# A nanobody on the surface of a DUF2442 protein

The surface this nanobody covers is a patch of strands, the loops around them and a little helix, with exposed hydrophobic side chains lying among charged and polar ones. It belongs to a DUF2442 domain-containing protein from Xanthobacter.

Target sequence: MDYEAAREQGEARLRGPRAESAFFDPACVRLVIRLTDGAVLELVPSDVQGLERATPAELAEIELEPFGLALHFPKLNADLYVPALAQGVFGSASWMADRARRRPPADL

Starting nanobody: QVQLQESGGGLVQAGGSLRLSCAASGNIFNIAVMGWYRQAPGKEREFVASIFSNGETNYADSVKGRFTISRDNAKNTVYLQMNSLKPEDTAVYYCAVLQLSGENILHAPSYWGQGTQVTVSS

Computed backbone of the complex, before any changes:
Amino acid sequence: MDYEAAREQGEARLRGPRAESAFFDPACVRLVIRLTDGAVLELVPSDVQGLERATPAELAEIELEPFGLALHFPKLNADLYVPALAQGVFGSASWMADRARRRPPADL
Amino acid sequence: QVQLQESGGGLVQAGGSLRLSCAASGNIFNIAVMGWYRQAPGKEREFVASIFSNGETNYADSVKGRFTISRDNAKNTVYLQMNSLKPEDTAVYYCAVLQLSGENILHAPSYWGQGTQVTVSS
Repeated sequence: MDYEAAREQGEARLRGPRAESAFFDPACVRLVIRLTDGAVLELVPSDVQGLERATPAELAEIELEPFGLALHFPKLNADLYVPALAQGVFGSASWMADRARRRPPADL
Repeated sequence: QVQLQESGGGLVQAGGSLRLSCAASGNIFNIAVMGWYRQAPGKEREFVASIFSNGETNYADSVKGRFTISRDNAKNTVYLQMNSLKPEDTAVYYCAVLQLSGENILHAPSYWGQGTQVTVSS
């Protein structure tokens, strides 16, 4: 695959749905993201790189950053790309590989 | 850090045209999306147009057919050609960018310009 084709393919995957709204539910320990296509993502903060040690207070404040494509957590100074979350990308490849090794198979 | 500098705003009569520019400088690696918002007095900031690095565009319904967004990736500059301007287009126009951090596409800091005034007289 040449450079231009690889670049275009990567950028196509990045154009996914935008966030319409997002909030953190401390009772269920879930980050809830409603997408513009009607889908809802429910994420456990410890499964997401950058949120794994966040407190409920730090997760409670969420801003939709430009174009609805990012979530900003001002108390954490963290920014998450929504199309990546919608595609199951929750961290770098190495981070996700390390996390998969730490999870017992019976939990899956 | 990314710094954004808008230019091209001004006063124009209804039906006229303006072209806005916004140049990104600093750490300009991997700027995936560039675009424009606007804010009229007493109103919330609203989306106008965006363009991905591959050239794909998105427009607010209120500007479709009148505004054209374009981008020069080599210069990390986004443009907004505004035609058939109406008094309701009067606002401060803000450039915005979304940068993907390194190889980790999950992390996506964003940056905003300081804005340029567009005033359309009737």

Every structure and binding outcome here comes from computation, not measurement. Numbering is sequential along each chain and follows no antibody scheme. Each round mutates the current lead, initially the starting nanobody, and mutated residues are always the binder's.

## CDR1, CDR3 and the target's strands

Problem 1. Leu98 lies against the target's Leu69 and Tyr81, while Ala108 touches that tyrosine and pairs backbones with target Asp79. Good or bad for binding: Leu98 to Lys with Ala108 to Gly?

Solution. Very bad, by prediction. No reliable pose emerges. A charge in a hydrophobic patch and a more flexible backbone are both plausible causes.

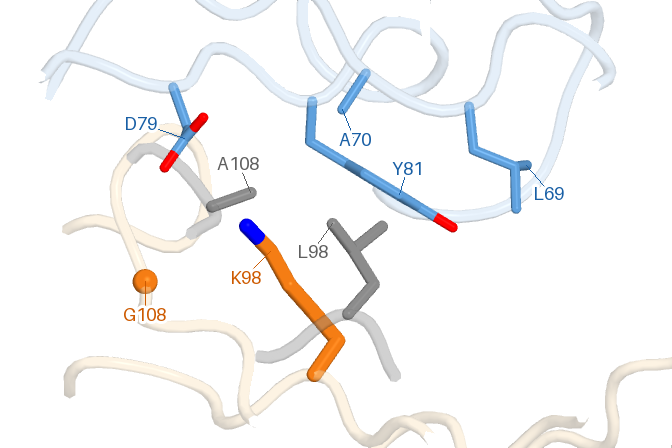
Leu98 to Lys and Ala108 to Gly near target Leu69, Asp79 and Tyr81, with old side chains gray, new ones orange and target residues blue. Throughout, dashed lines are the polar contacts of just the one model drawn; only those that persist from model to model count as bonds in the text.

Problem 2. Val33, in CDR1, rests on the target's Phe67 and Leu69. Would you expect Val33 to Ile to help engage the target?

Solution. No, it is predicted to hinder engagement severely in this background. The complex is too uncertain to show why one extra carbon costs so much.

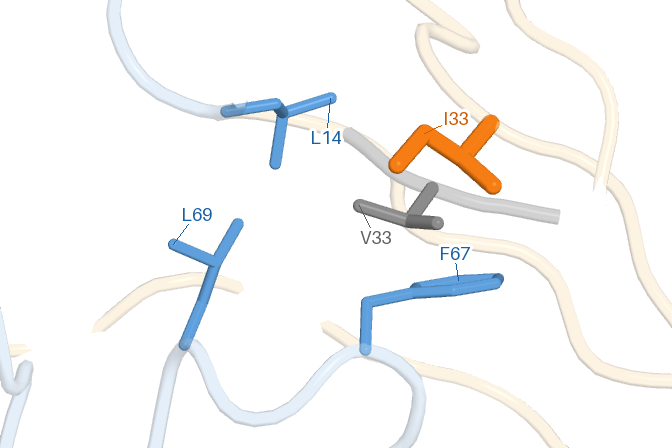
Val33 to Ile beside target Phe67 and Leu69.

Problem 3. Leu106 nestles among the target's Leu80, Leu85 and Phe90 and pairs backbones with its Tyr81. Is binding impaired by Leu106 to Phe?

Solution. Yes, predicted binding is badly impaired. The new contacts cannot be trusted, but a rigid ring may be too bulky for this pocket.

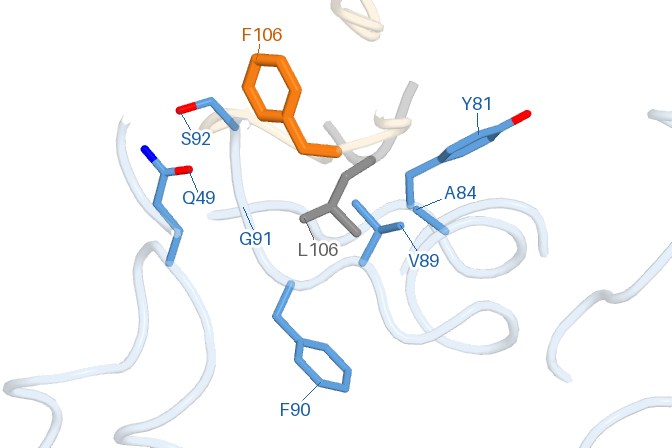
Leu106 to Phe with target Tyr81, Val89 and Phe90.

Problem 4. Leu100 touches the target's Leu14 and Tyr81, and Leu106 and Ala108 run along its Asp79 to Tyr81 strand. Would a variant with Leu100 to Trp, Leu106 to Phe and Ala108 to Ser bind more weakly than the current lead, or more strongly?

Solution. Far more weakly, the prediction says, again without a dependable pose. Phe106 is damaging alone and may be enough to explain this.

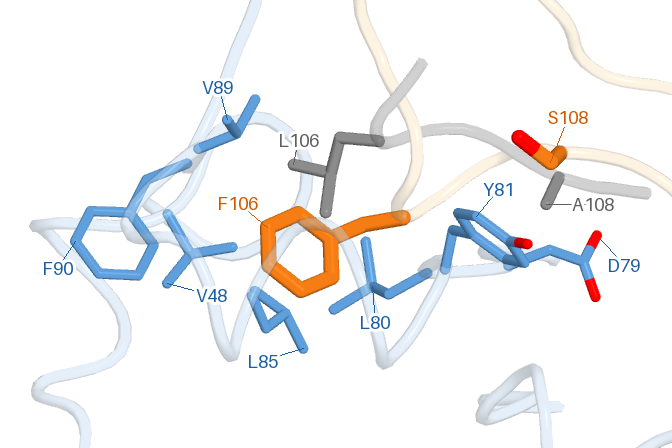
Leu106 to Phe and Ala108 to Ser, laid onto the earlier pose, near target Asp79, Leu80 and Phe90.

## The binding loops and the polar rim

Problem 5. Asn104 hydrogen-bonds to the target's Gln49 and touches its Ser92. Would you expect Asn104 to Ser to loosen the binder's hold?

Solution. Yes, the modelled hold loosens greatly. The binder cannot be placed with confidence, though serine may simply be too short to keep that hydrogen bond.

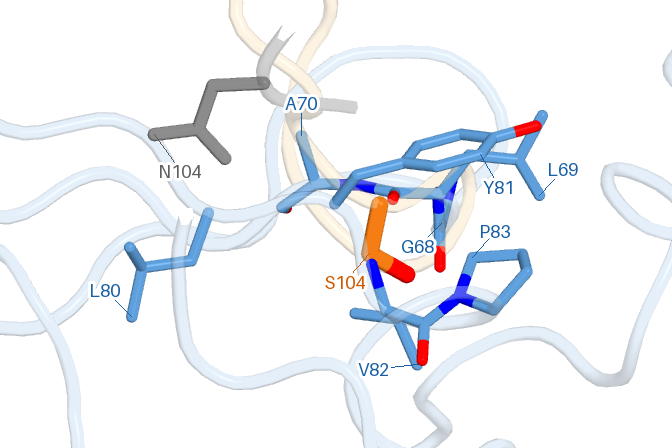
Asn104 to Ser, laid onto the earlier pose, with target Leu69, Leu80 and Tyr81.

Problem 6. Ser53, in CDR2, hydrogen-bonds to the target's Glu11. Good or bad for binding: Ser53 to Asp?

Solution. Good, by prediction, and the variant becomes the current lead. Asp53 forms a salt bridge with target Arg15, and the binder's Trp112 gains contact with target Glu65. Pairing opposite charges probably offers more than the hydroxyl's bond does.

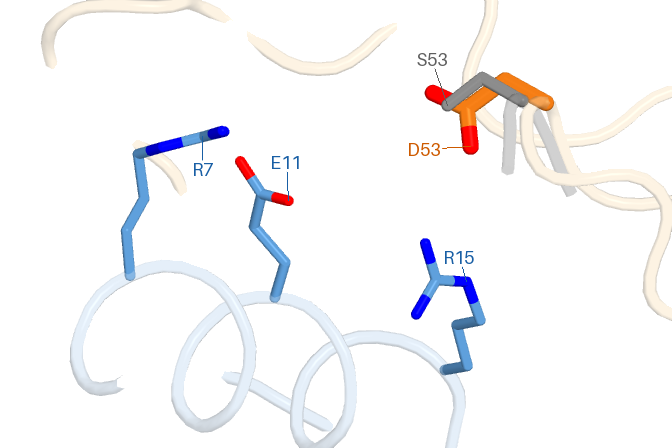
Ser53 to Asp with target Arg7, Glu11 and Arg15.

Problem 7. Val33 sits on the target's Phe67 and Leu69, and Pro109 only grazes its Asp79. Would you expect Val33 to Ile with Pro109 to Arg to help engagement?

Solution. Yes, the pair is predicted to help, and both are carried forward. Ile33 keeps the same partners, while Arg109 hydrogen-bonds to the backbone of target Asn77. Since Ile33 alone fares badly in round 2, its effect seems to depend on context, perhaps on anchoring by Asp53 or Arg109.

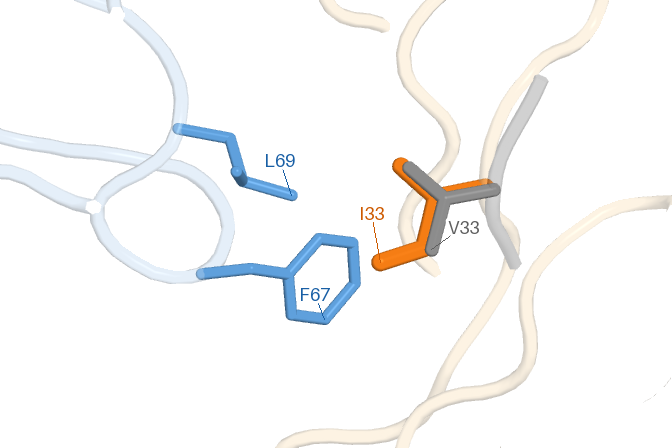
Val33 to Ile against target Phe67 and Leu69.

Problem 8. Ile105 touches the target's Leu14, Ala84 and Val89, His107 hydrogen-bonds to its Gln49 backbone, and Ser110 meets its Pro66 and Asp79. Is binding impaired by Ile105 to Pro, His107 to Phe and Ser110 to Ala?

Solution. Not at all; predicted binding is enhanced, and all three join the current lead. Pro105 keeps only target Val89, Phe107 lies on target Gln49 and Leu80, and Ala110 stays on target Pro66. The binder's Asn104 picks up hydrogen bonds to target Gln49 and Ser92. Proline may stiffen the loop while phenylalanine adds hydrophobic contact, but their contributions cannot be separated.

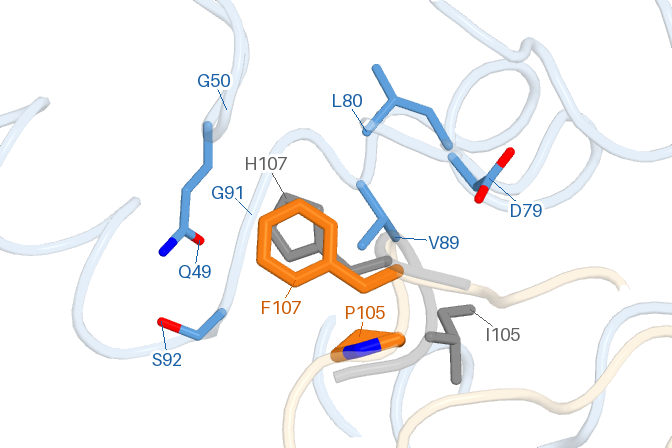
Ile105 to Pro and His107 to Phe near target Gln49, Leu80 and Val89.

Problem 9. Glu56 has no lasting target contact, whereas Leu106 is surrounded by the target's Gln49, Leu80, Leu85, Phe90 and Gly91. Would Glu56 to Ser with Leu106 to Met make binding weaker or stronger?

Solution. Weaker, the model suggests. Ser56 reaches target Arg15, and Met106 trades target Gln49 and Leu85 for Val89, which the binder's Pro105 loses. Branched leucine probably fits the pocket better, although Ser56 may share the blame.

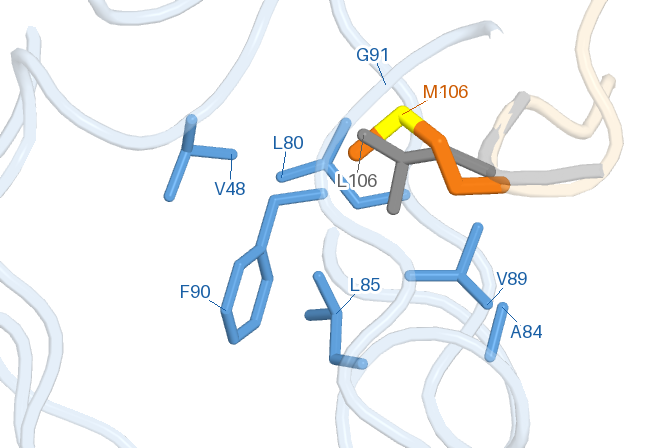
Leu106 to Met among target Leu80, Leu85, Val89 and Phe90.

Problem 10. Asn104 now hydrogen-bonds to the target's Gln49 and its Ser92 backbone. Would you expect Asn104 to Tyr to loosen the hold?

Solution. Yes, the predicted hold loosens. Tyr104 still touches target Ser92 but makes neither bond, and the binder's Arg109 loses its bond to target Asn77. The site appears to suit a compact amide that can both donate and accept hydrogen bonds.

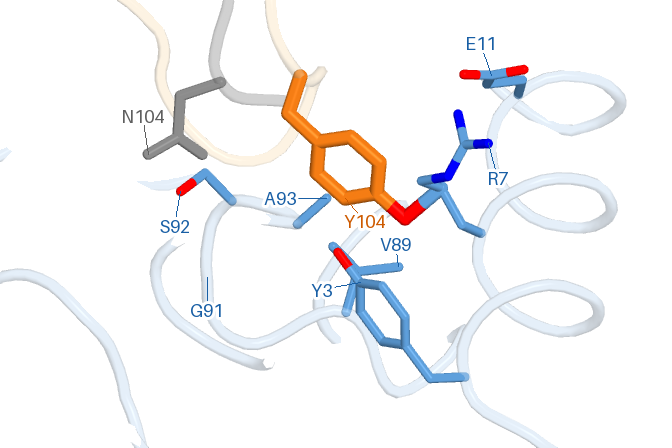
Asn104 to Tyr with target Val89, Gly91 and Ser92.

## Around the target's Leu69 and Tyr81

Problem 11. Neither Ala32 nor Gly102 touches the target consistently. Good or bad for binding: Ala32 to Leu with Gly102 to Ser?

Solution. Good, as computed, and both are kept. Leu32 reaches the target's Arg13 and Tyr81, while Ser102 still has no steady partner. The longer hydrophobic side chain is the likelier source of the gain, though it is never tested alone.

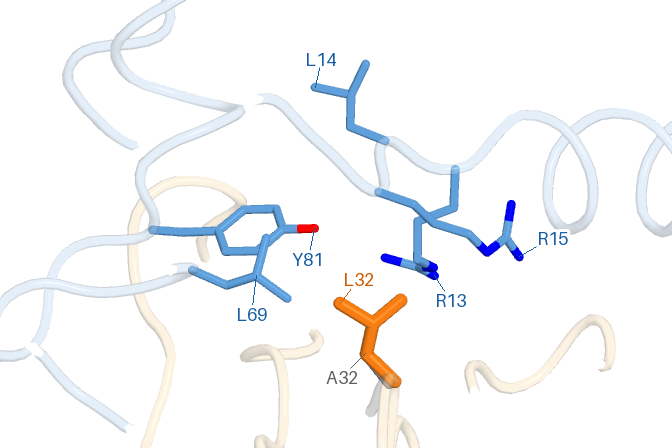
Ala32 to Leu near target Arg13, Leu14 and Tyr81.

Problem 12. Leu32 touches the target's Arg13 and Tyr81, Ser50 its Phe67, and Leu98 its Leu69, Ala70 and Tyr81. Would you expect Leu32 to Tyr, Ser50 to Asn and Leu98 to Thr to help engagement?

Solution. No, they are predicted to hinder it greatly. Tyr32 spreads over target Gly10, Arg13, Leu14 and Leu69, and Asn50 stays on target Phe67. Thr98, however, only brushes target Pro66 and Phe67, and the binder's Asp53 loses its salt bridge. The tyrosine's new contacts apparently cannot offset those losses.

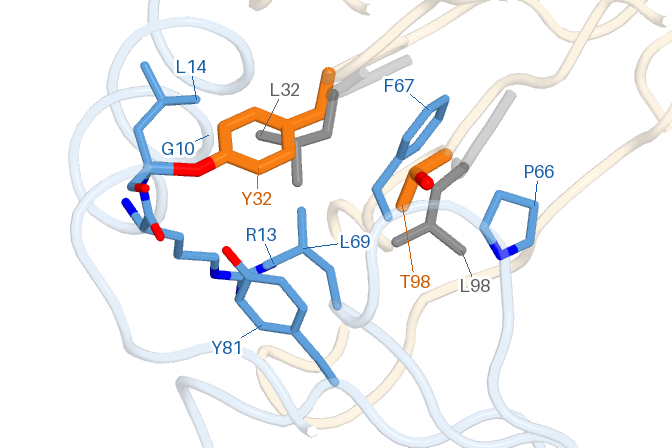
Leu32 to Tyr and Leu98 to Thr with target Arg13, Leu14, Leu69 and Tyr81.

Problem 13. Val97 makes only glancing contact with the target's Phe67. Is binding impaired by Val97 to Ile?

Solution. No, predicted binding is roughly preserved, and the current lead keeps valine. Ile97 merely skims target Pro66 and Phe67, probably too lightly to matter.

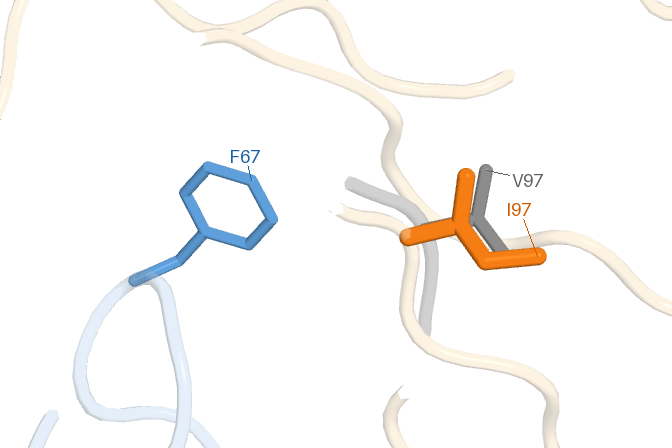
Val97 to Ile beside target Phe67.

Problem 14. Ile33 rests on the target's Phe67 and Leu69, Phe52 on its Arg15 and Leu69, and Ala96 on its Pro66 and Phe67. Would Ile33 to Val, Phe52 to Glu and Ala96 to Tyr make binding weaker or stronger?

Solution. Much weaker, by prediction. Glu52 forms a salt bridge with target Arg18 and Tyr96 a hydrogen bond with target Glu65. Yet binder positions 33 and 52 both leave target Leu69, and the binder's Tyr37 loses its bond to the target's Phe67 backbone. New polar links seem a poor exchange for close hydrophobic fit here.

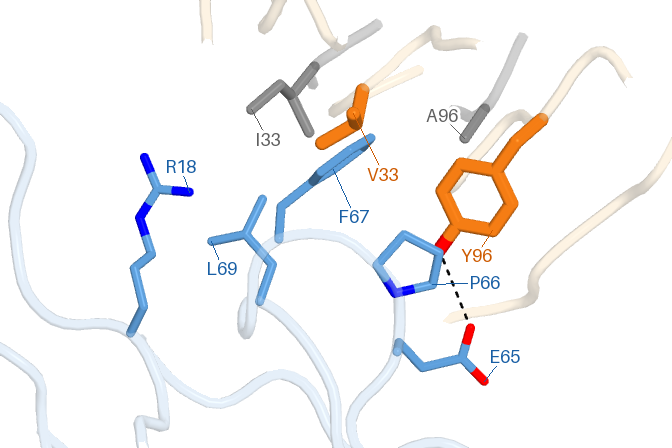
Ala96 to Tyr and Ile33 to Val near target Glu65, Pro66, Phe67 and Leu69.

## CDR3 and its neighbors

Problem 15. Leu100 lies on the target's Arg13 and Tyr81, and Asn104 bonds to its Gln49 and Ser92. Would you expect Leu100 to Phe with Asn104 to Thr to loosen the hold?

Solution. Yes, the computed hold loosens sharply. Phe100 retains only target Tyr81, and Thr104 bonds to the target's Gly91 backbone instead. Losing asparagine's bonds is a likely cause, consistent with rounds 5 and 10, but Phe100 may contribute.

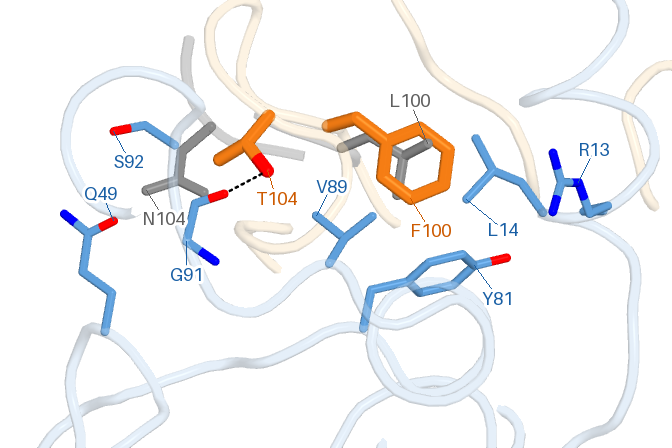
Asn104 to Thr and Leu100 to Phe with target Gln49, Tyr81, Gly91 and Ser92.

Problem 16. Leu100 contacts the target's Arg13 and Tyr81, Pro105 its Val89, and Phe107 its Gln49 and Leu80. Good or bad for binding: Leu100 to Arg, Pro105 to Ser and Phe107 to Ala?

Solution. Bad, according to the prediction. Arg100 keeps target Tyr81 but leaves Arg13, perhaps through charge repulsion, while Ser105 and Ala107 hardly reach the target. Thinner hydrophobic contact along CDR3 probably explains the decline.

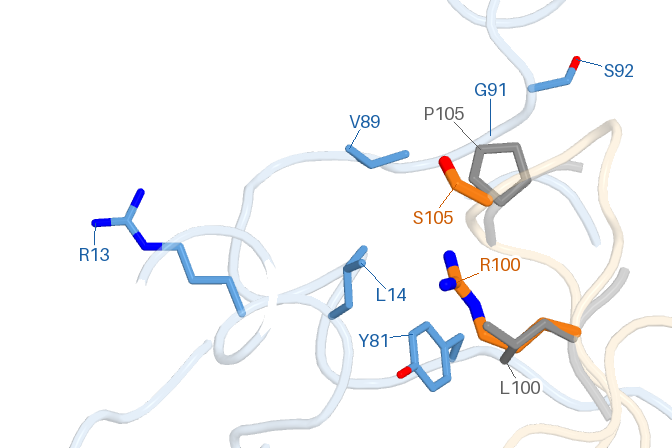
Pro105 to Ser and Leu100 to Arg near target Arg13, Tyr81 and Val89.

Problem 17. Ile33 touches the target's Phe67 and Leu69, and Asn54 its Arg15. Arg109 hydrogen-bonds to target Asn77 and forms a salt bridge with target Asp79. Would you expect Ile33 to Val, Asn54 to Asp and Arg109 to Pro to help engagement?

Solution. No, predicted engagement falls steeply, leaving no trustworthy pose. Undoing round 7, and with it the arginine's polar links, is a plausible cause, though the effect of Asp54 is unknown.

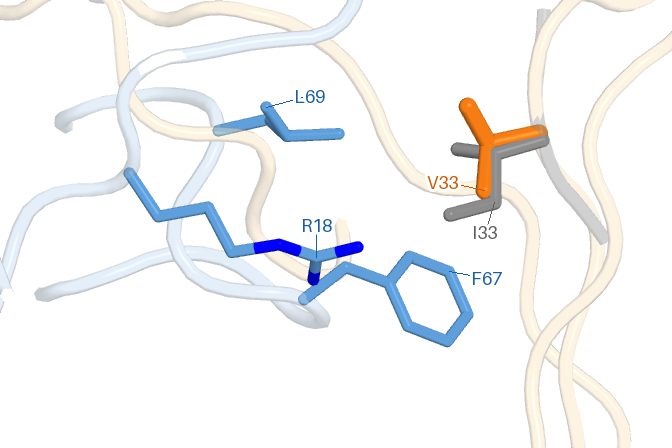
Ile33 to Val, laid onto the earlier pose, with target Arg18, Phe67 and Leu69.

Problem 18. Ala96 sits against the target's Pro66 and Phe67, and Arg109 holds its Asn77 and Asp79. Is binding impaired by Ala96 to Tyr with Arg109 to Tyr?

Solution. Yes, modelled binding is heavily impaired. Tyr96 bonds to target Glu65, Tyr109 scarcely meets target Asp79, and the pose shifts. The binder's Ile33 comes off target Phe67 and Leu69, and its Tyr37 loses the same bond as in round 14. Bulk at position 96 may wedge the surfaces apart, compounding the lost salt bridge.

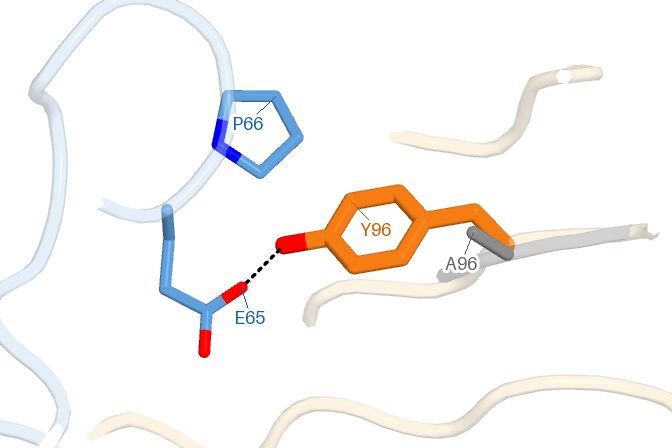
Ala96 to Tyr near target Glu65 and Pro66, with the old binder laid onto the new pose.

## The whole interface

The best design is the lead from round 11, predicted to bind far better than the start and modelled with confidence. It carries Ala32 to Leu, Val33 to Ile, Ser53 to Asp, Gly102 to Ser, Ile105 to Pro, His107 to Phe, Pro109 to Arg and Ser110 to Ala.

Final nanobody: QVQLQESGGGLVQAGGSLRLSCAASGNIFNILIMGWYRQAPGKEREFVASIFDNGETNYADSVKGRFTISRDNAKNTVYLQMNSLKPEDTAVYYCAVLQLSSENPLFARAYWGQGTQVTVSS

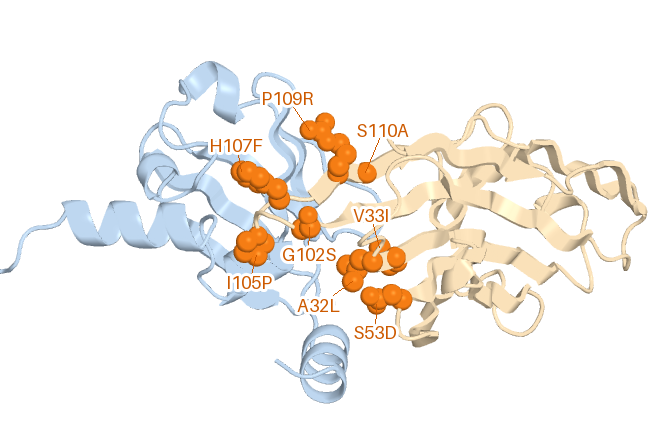
The final complex, with the target pale blue, the binder pale orange and side chains that differ from the start as orange spheres.

The predictions favor a closely fitted hydrophobic center. The binder's Ile33, Tyr37, Phe47, Phe52, Trp112 and small Ala96 cover the target's Pro66, Phe67 and Leu69, while leucines at binder positions 32, 98 and 100 gather around target Tyr81. CDR3 pairs its backbone with the target's strand and sets Leu106 among target Leu80, Leu85 and Phe90, flanked by its own Pro105 and Phe107.

At the rim, they favor matched polar partners: an acid at binder position 53 for target Arg15, asparagine at 104 for target Gln49 and Ser92, and arginine at 109 for target Asn77 and Asp79.

The clearest things to avoid in the binder are replacing Asn104 and putting phenylalanine at 106. Combined mutations also argue, less directly, against bulk at 96, polar or charged residues at 52 and 98, and aromatic or charged ones at 100. In these models, a new hydrogen bond or salt bridge tends to pay off only when the hydrophobic center stays intact.